Biochemist: Our target is FliW, a flagellar assembly factor from Acidithiobacillus: MNTPFSTRFGPLCIPERCRWRSDPPLLGFAQYTDYALLHLREQGPFVWLQSLADANVSFLLTDPLNFGLTYDRKQIPGQSSVDPTVLVMVILPQAPGEELRAHHQAPLLFDAARHSFHQIILERAPTRGLPTEPAAGLPVTLHDHCLQLYRRDDDGSLQVGAA

The starting design is a 77-residue minibinder: MSESKQEKFIRFLRVAEEIFGEKHAWFVVIVYKEMLSKGELSAEEIEEYFEARLDAHVSSPNLKRFYRILFRQFLSQ

The predicted pose of the binder on its target:
């Protein structure tokens, strides 16, 4: 596909391996089903779930372990024989003094076999522990399914990195 | 050749602002202004300075932890 998509990072050509279908659609965003995962290396453990239909629709995600959150396998049933990769939406503070939070009872489950994801709403909170020393990037299972981006040192332009 | 450690640190501050939003722009501005007045610092000196300023200006434990994650990536470059 040579036609770029409009994203929060400007126009980007996004390979099929980086595209994800929400199935069912996200609550409150039913008109948007086609997304991509975009990872800017400089933003470390954070990844953007970017709508391919509307550049202004994107969500900041991270590994739940970065908040010390662990989900029981029974809480996060997969849609296929492959266990899903779990990410959580990051809720940015709206005012000084507010905490940075995760939407811990509404994780997103990414199924690489189906190339789809969905959000589940949990009745019980996940297990909370001490956050481990976080990884610098995404869970390994998503590395080949996320567009890796970085900024060039000489002019700051956005470049696609190796998968 | 060309980009100083101070310039790289400023890029880190802008990356952090892009993620965490305007609510913390004054912290970034304060740190930026202070760095302009300093001579060249070692990576260890920048780390000590950043930690002191982070503790002084950011009250959210999670926000501090994520700032530290991003800063460690900056130091590794």
């Amino acid at each position: 596909m040579n036609t770029p998509f409009s994203t929060r990072f400007g126009p980007l050509c996004i390979p099929e391996r980086c595209r994800w279908r929400s199935d069912p659609p996200l609550l409150g965003f039913a008109q948007y089903t086609d997304y991509a995962l975009l990872h800017l290396r400089e933003q470390g453990p954070f990844v953007w779930l970017q709508s391919l239909a509307d550049a202004n629709v994107s969500f900041l995600l991270t590994d739940p372990l970065n908040f010390g959150l662990t989900y029981d396998r029974k809480q996060i049933p997969g849609q296929s024989s492959v266990d899903p990769t779990v990410l959580v939406m990051v809720i940015l503070p709206q005012a000084p003094g507010e905490e940075l939070r995760a939407h811990h009872q509404a994780p997103l489950l990414f199924d690489a076999a189906r190339h789809s994801f969905h959000q589940i709403i949990l009745e019980r909170a996940p297990t909370r522990g001490l956050p481990t020393e976080p990884a610098a990037g995404l869970p390994v299972t998503l590395h080949d399914h996320c567009l890796q981006l970085y900024r060039r040192d000489d002019d700051g332009s956005l470049q696609v990195g190796a998968a | 050749m060309s980009e100083s450690k101070q310039e790289k640190f400023i890029r880190f501050l802008r990356v952090a602002e892009e993620i965490f939003g305007e609510k913390h722009a004054w912290f970034v501005v304060i740190v930026y202004k202070e760095m302009l007045s300093k001579g060249e610092l070692s990576a260890e000196e920048i780390e000590e300075y950043f930690e002191a300023r982070l503790d002084a200006h950011v009250s959210s434990p999670n926000l501090k932890r994520f700032y530290r994650i991003l800063f460690r990536q900056f130091l590794s470059q």

Where does it sit?

Structural biologist: On a loop-rich site where the target's nonpolar Pro45, Phe46, Phe67 and Leu100 lie among polar residues such as Gln43, Glu99 and Arg151. Every structure and binding effect we discuss is computed, not measured.

Biochemist: Does E18A+N62K undermine what the starting design does well?

Structural biologist: Yes, severely, in the prediction. Binder Asn62 hydrogen-bonds to target Glu99 and the Leu100 backbone, while binder Glu18 is peripheral. The variant has no reliable placement. Lysine may be too long for those bonds, though either change could be responsible.

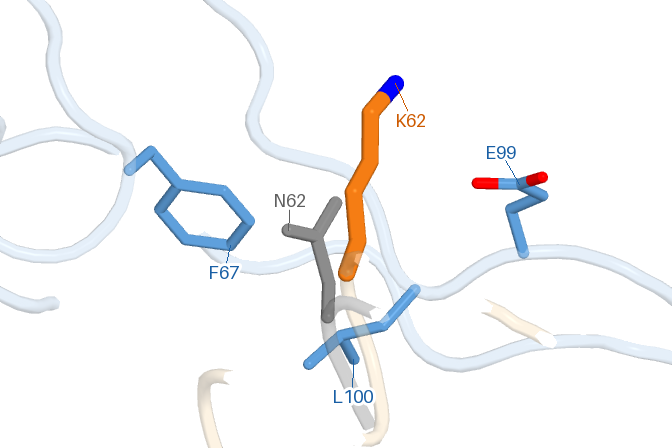
N62K beside target Phe67, Glu99 and Leu100, with the old side chain gray, the new orange and target residues blue. Here and below, any dashes link polar atoms that lie close in one sampled model; the text goes by what most predictions agree on, which may be fewer bonds.

Biochemist: Is R72K+Q73E predicted to strengthen or weaken binding?

Structural biologist: To weaken it. In helix 4, binder Gln73 hydrogen-bonds to the target backbone at Gly44 and Ala136. Glutamate loses both bonds, perhaps because it cannot donate them, and binder Lys72 finds no lasting contact.

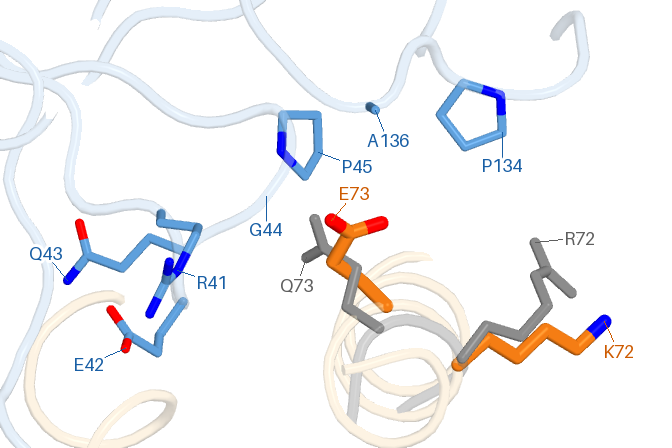
R72K+Q73E near target Gly44, Pro134 and Ala136.

Biochemist: Is binding worse or better with V15E+L63F?

Structural biologist: Neither; predicted binding is about the same, so the parent, our best design so far, stays. Binder Glu15 gains bonds to target Gln43 and Arg151, and binder Phe63 meets target Pro93 and Leu100. Losing binder Arg11's salt bridge to target Asp153 may offset that.

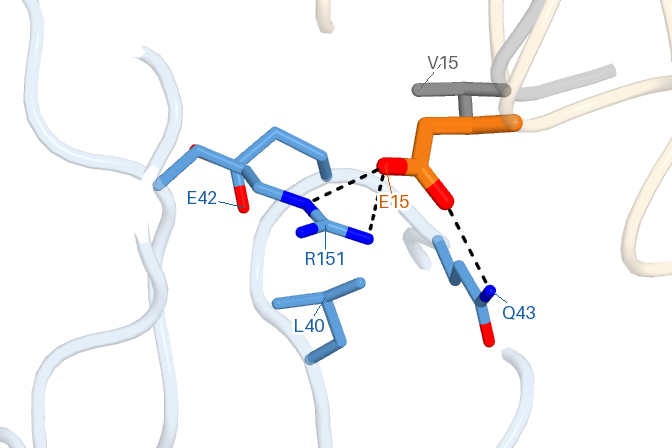
V15E near target Glu42, Gln43 and Arg151.

Biochemist: How would binding shift with I19H+I69N?

Structural biologist: It would likely weaken sharply. Binder Ile19 rests against target Gln43 and Phe46, and binder Ile69 against target Pro45 and Pro134. No convincing pose remains, suggesting that polar replacements suit these largely greasy patches poorly.

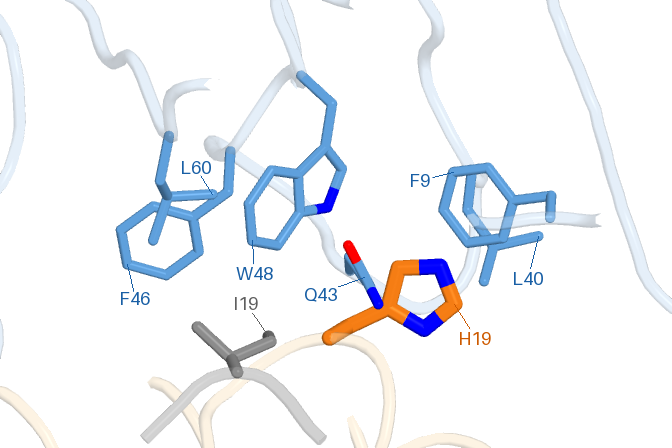
I19H, overlaid on the parent's pose, near target Gln43, Phe46 and Leu60.

Biochemist: Does N62M+F66H improve binding, or is it a liability?

Structural biologist: It's a major predicted liability, with no dependable pose. Binder Phe66 nestles among target Pro45, Phe46, Phe67 and Leu100. Histidine is probably too polar there, and methionine cannot reproduce binder Asn62's side-chain hydrogen bonds.

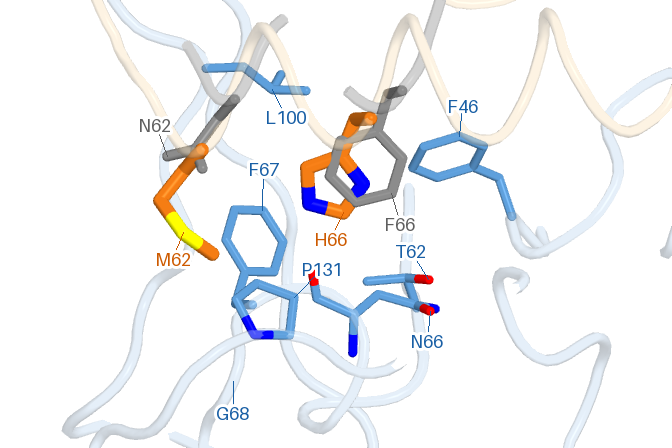
N62M+F66H near target Phe46, Phe67 and Leu100.

Biochemist: What would you expect S59K+I69V to do to binding?

Structural biologist: Probably strengthen it, so this becomes the parent. Binder Val69 keeps isoleucine's proline contacts and adds target Glu133, while the binder's loop position 59 still only grazes the target. Binder Gln73 also gains a bond to target Arg41's backbone and loses the one to Ala136. Neither change can take sole credit.

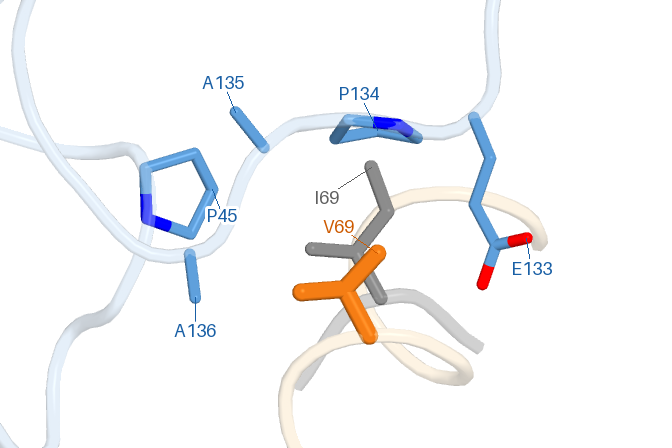
I69V near target Pro45, Glu133 and Pro134.

Biochemist: Does I19L+F66L undermine this new parent?

Structural biologist: Yes, predicted binding falls steeply, and the placement becomes uncertain. Both original residues touch target Phe46. Leucine is also hydrophobic, so shape or size seems to matter at one or both positions.

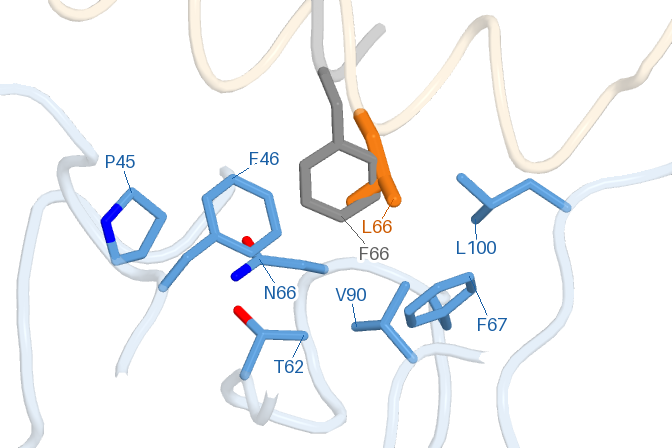
F66L near target Phe46, Phe67 and Leu100.

Biochemist: Should V15N+H24Y strengthen or weaken binding?

Structural biologist: It's predicted to weaken it. Binder Asn15 bonds to target Glu42's backbone but gives up valine's contact with target Gln43. In helix 2, binder Tyr24 loses histidine's bond to target Pro93's backbone. These losses apparently outweigh the new bonds.

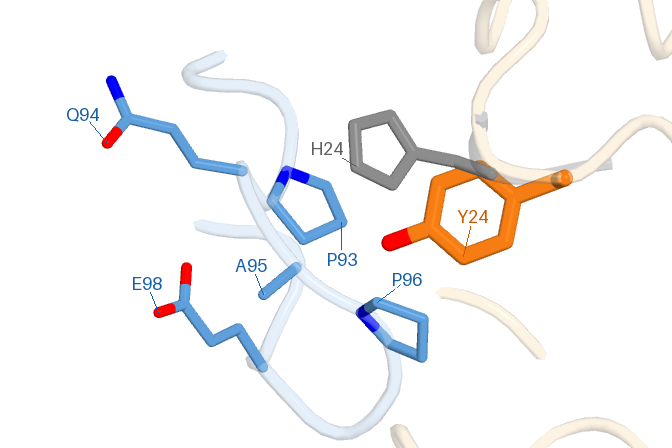
H24Y near target Pro93, Gln94 and Ala95.

Biochemist: Is binding worse or better with F20A+Q73D?

Structural biologist: Far worse, as modelled, without a settled pose. Alanine removes the binder ring touching target Phe46 and Leu92, and the short, charged aspartate probably cannot keep glutamine's bond to target Arg41's backbone.

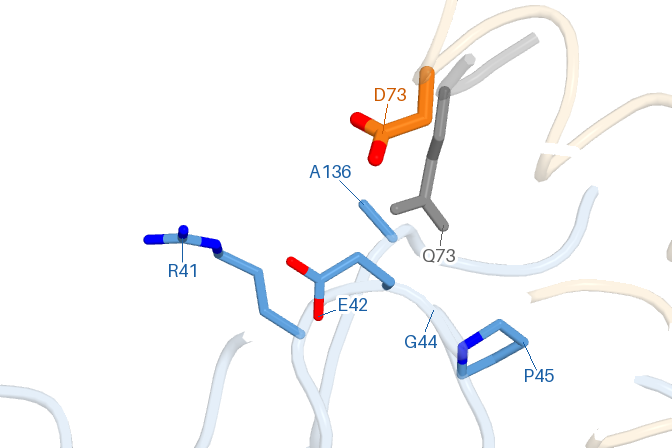
Q73D near target Arg41, Gly44 and Ala136.

Biochemist: How would binding shift if the binder took on E18K+P61A?

Structural biologist: It would likely weaken greatly, and no clear pose emerges. In this parent, Glu18 forms a salt bridge with target Arg151, which lysine could repel. Binder Pro61 hardly meets the target but may shape the start of helix 4.

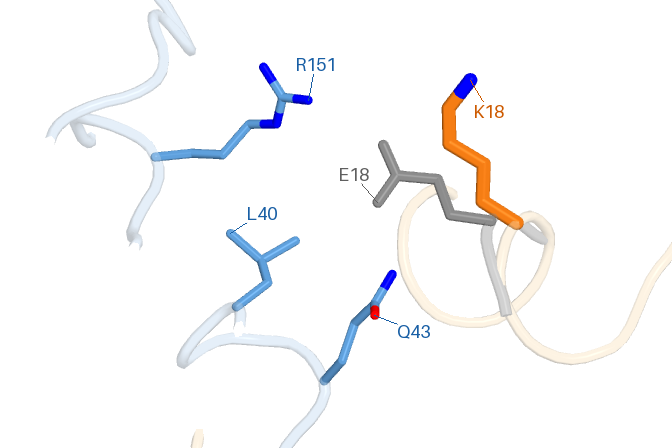
E18K near target Leu40, Gln43 and Arg151.

Biochemist: Is V15T+L63F an improvement or a liability?

Structural biologist: It improves predicted binding, and both changes carry forward. Binder Thr15, branched like valine, keeps contact with target Glu42 and Gln43. The larger binder Phe63 reaches target Pro93 as well as Leu100. That packing may help, although L63F brings no net gain alongside V15E.

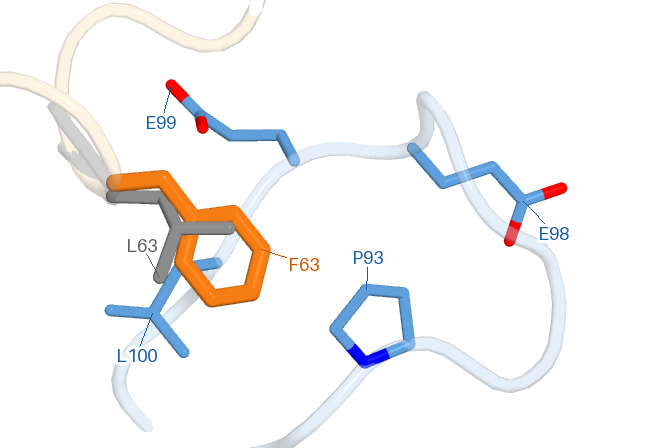
L63F near target Pro93 and Leu100.

Biochemist: What do you expect from E3L+F63L?

Structural biologist: Probably weaker binding. Binder Leu3 removes a like-charge pairing with target Asp153, but binder Leu63 no longer reaches target Pro93. That fits a useful role for the ring, without isolating it.

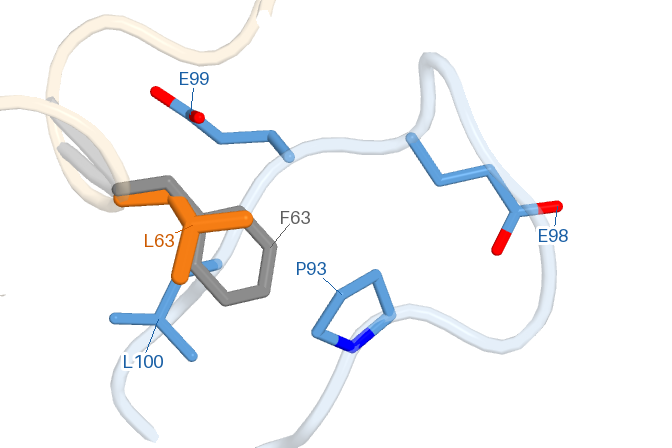
F63L near target Pro93 and Leu100.

Biochemist: Does R65E+F66Y undermine the parent?

Structural biologist: Yes, drastically, in the model, leaving no trustworthy pose. Binder Arg65 bonds to the target backbone at Asn66 and Thr132, where glutamate could not act as a donor. Tyrosine may also force a hydroxyl into the nonpolar surroundings of binder Phe66.

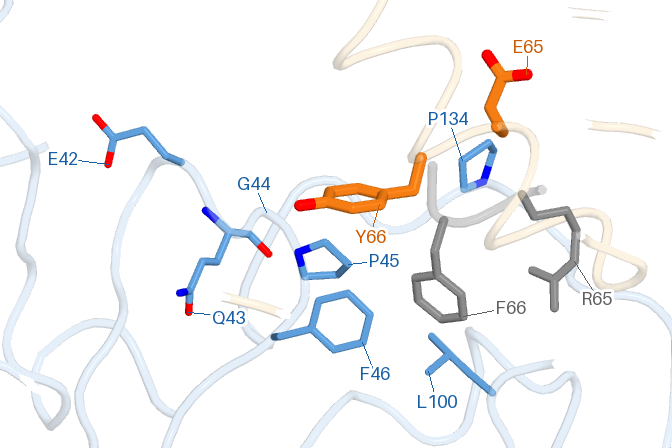
R65E+F66Y near target Pro45, Phe46, Leu100 and Pro134.

Biochemist: Is E3D+F66M predicted to strengthen or weaken binding?

Structural biologist: To weaken it. Binder Asp3 has no stable partner, and binder Met66 keeps target Phe46 and Phe67 but loses Pro45 and Leu100. A flexible chain seems to fill only part of the ring's space.

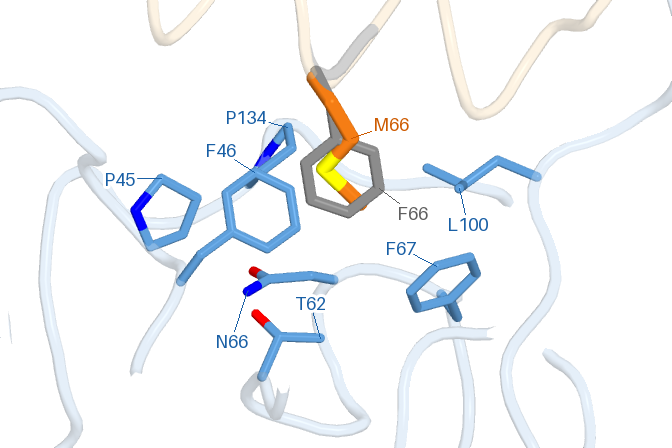
F66M near target Pro45, Phe46, Phe67 and Leu100.

Biochemist: Is binding worse or better with E3L+Q73T?

Structural biologist: Worse, by prediction. Binder Thr73 touches target Glu42 but lacks glutamine's bond to target Arg41, perhaps for want of reach. New contacts from binder Leu3 and Arg11 to target Asp153 apparently don't compensate.

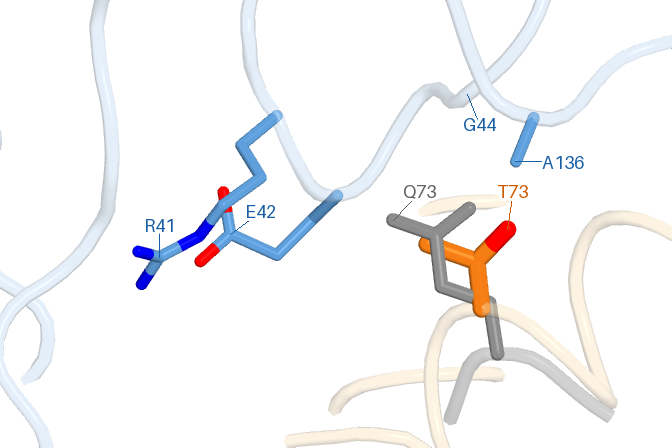
Q73T near target Arg41 and Glu42.

Biochemist: How would binding shift with H24Q+Q73T?

Structural biologist: It would likely weaken. Binder Gln24 adds a bond to target Ala95's backbone, but the bond to target Arg41 disappears again, and binder Thr15 and Glu18 lose contacts with target Gln43. Threonine at 73 is a suspect, though it never appears alone.

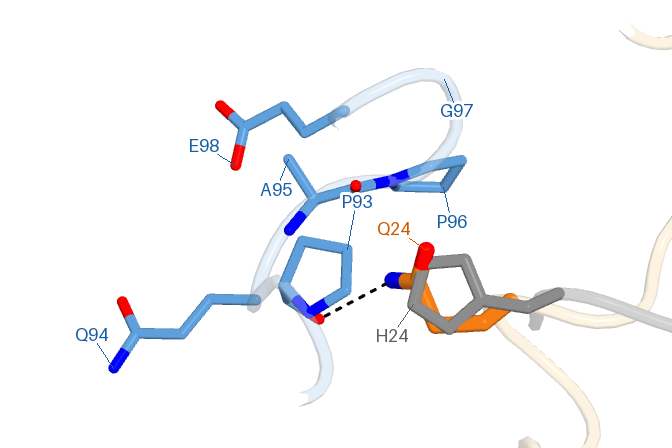
H24Q near target Pro93 and Ala95.

Biochemist: Does R14M+L70I help, or is it a liability?

Structural biologist: It's a predicted liability. Binder Met14 removes a positive charge near target Arg151 but makes no steady contact. Binder position 70 shifts from target Gln43 to Phe46, so isoleucine's branching may fit less well.

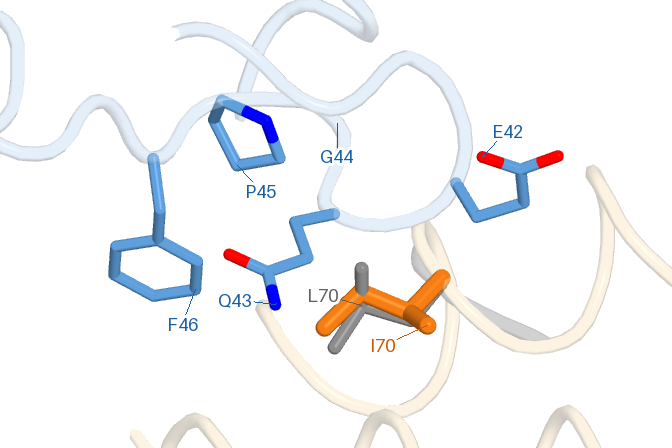
L70I near target Gln43 and Phe46.

Biochemist: What would R14A+F20L do to binding, if anything?

Structural biologist: Probably weaken it greatly. Binder Ala14 has no regular partner, binder Leu20 loses the ring's contact with target Phe46, and binder Asn62 lets go of target Glu99. A smaller residue at 20 may unsettle the wider interface.

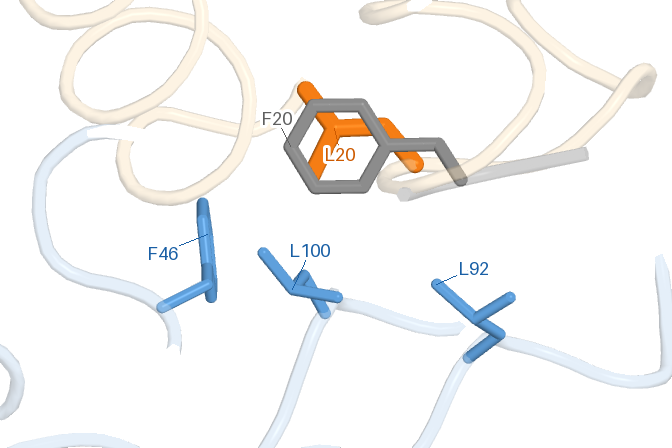
F20L near target Phe46, Leu92 and Leu100.

Biochemist: Does R14H+F20Y undermine the parent?

Structural biologist: Yes, the computed loss is large. Binder Tyr20 still meets target Phe46, binder His14 holds nothing steadily, and binder Arg72 loses its salt bridge to target Glu133. Burying a hydroxyl could be costly, but the contacts don't explain so large a drop.

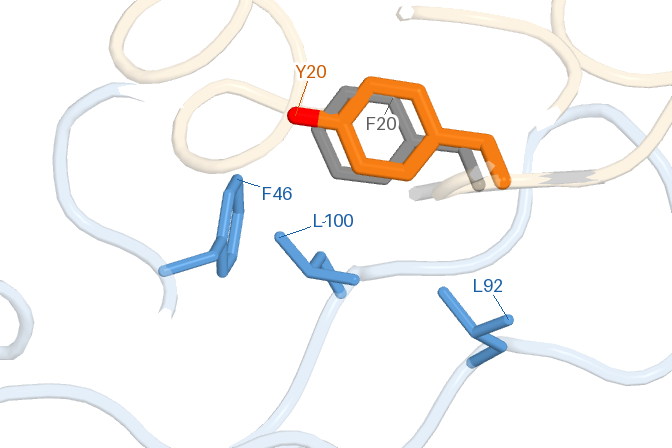
F20Y near target Phe46, Leu92 and Leu100.

Biochemist: Which design comes out best?

Structural biologist: The one carrying V15T+S59K+L63F+I69V, predicted to bind far better than the start, with a confidently modelled interface: MSESKQEKFIRFLRTAEEIFGEKHAWFVVIVYKEMLSKGELSAEEIEEYFEARLDAHVKSPNFKRFYRVLFRQFLSQ

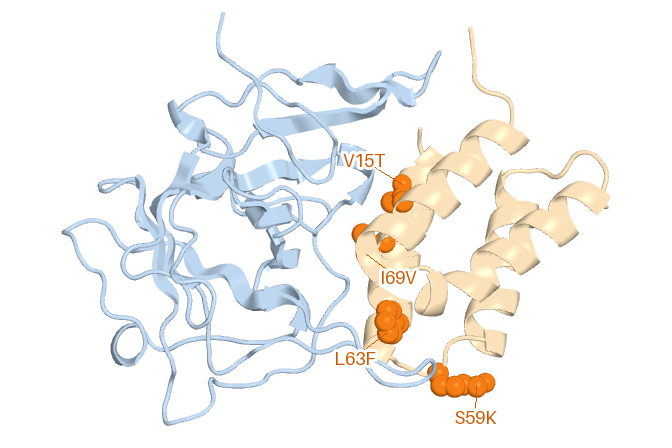
The final complex, with the target pale blue, the binder pale orange and side chains differing from the start as orange spheres.

Biochemist: So what does FliW want from a binder?

Structural biologist: The predictions favor a closely fitted nonpolar core from helices 1 and 4. Binder Ile19, Phe20 and Phe66 gather around target Phe46, binder Phe63 spans target Pro93 and Leu100, and the small binder Val69 meets target Pro134. Binder Thr15 and Leu70 lie against target Gln43.

Around that core, they favor side chains that hydrogen-bond to the target's backbone, as the binder's His24, Asn62, Arg65 and Gln73 do, plus salt bridges from binder Glu18 and Arg72 to target Arg151 and Glu133, respectively.

They disfavor shrinking or hydroxylating the binder's rings at 20 and 66, making the core polar, reversing the charge at 18 or 65, and putting short or acidic residues at 73. Since the changes all come in pairs, each preference for a single position remains an inference.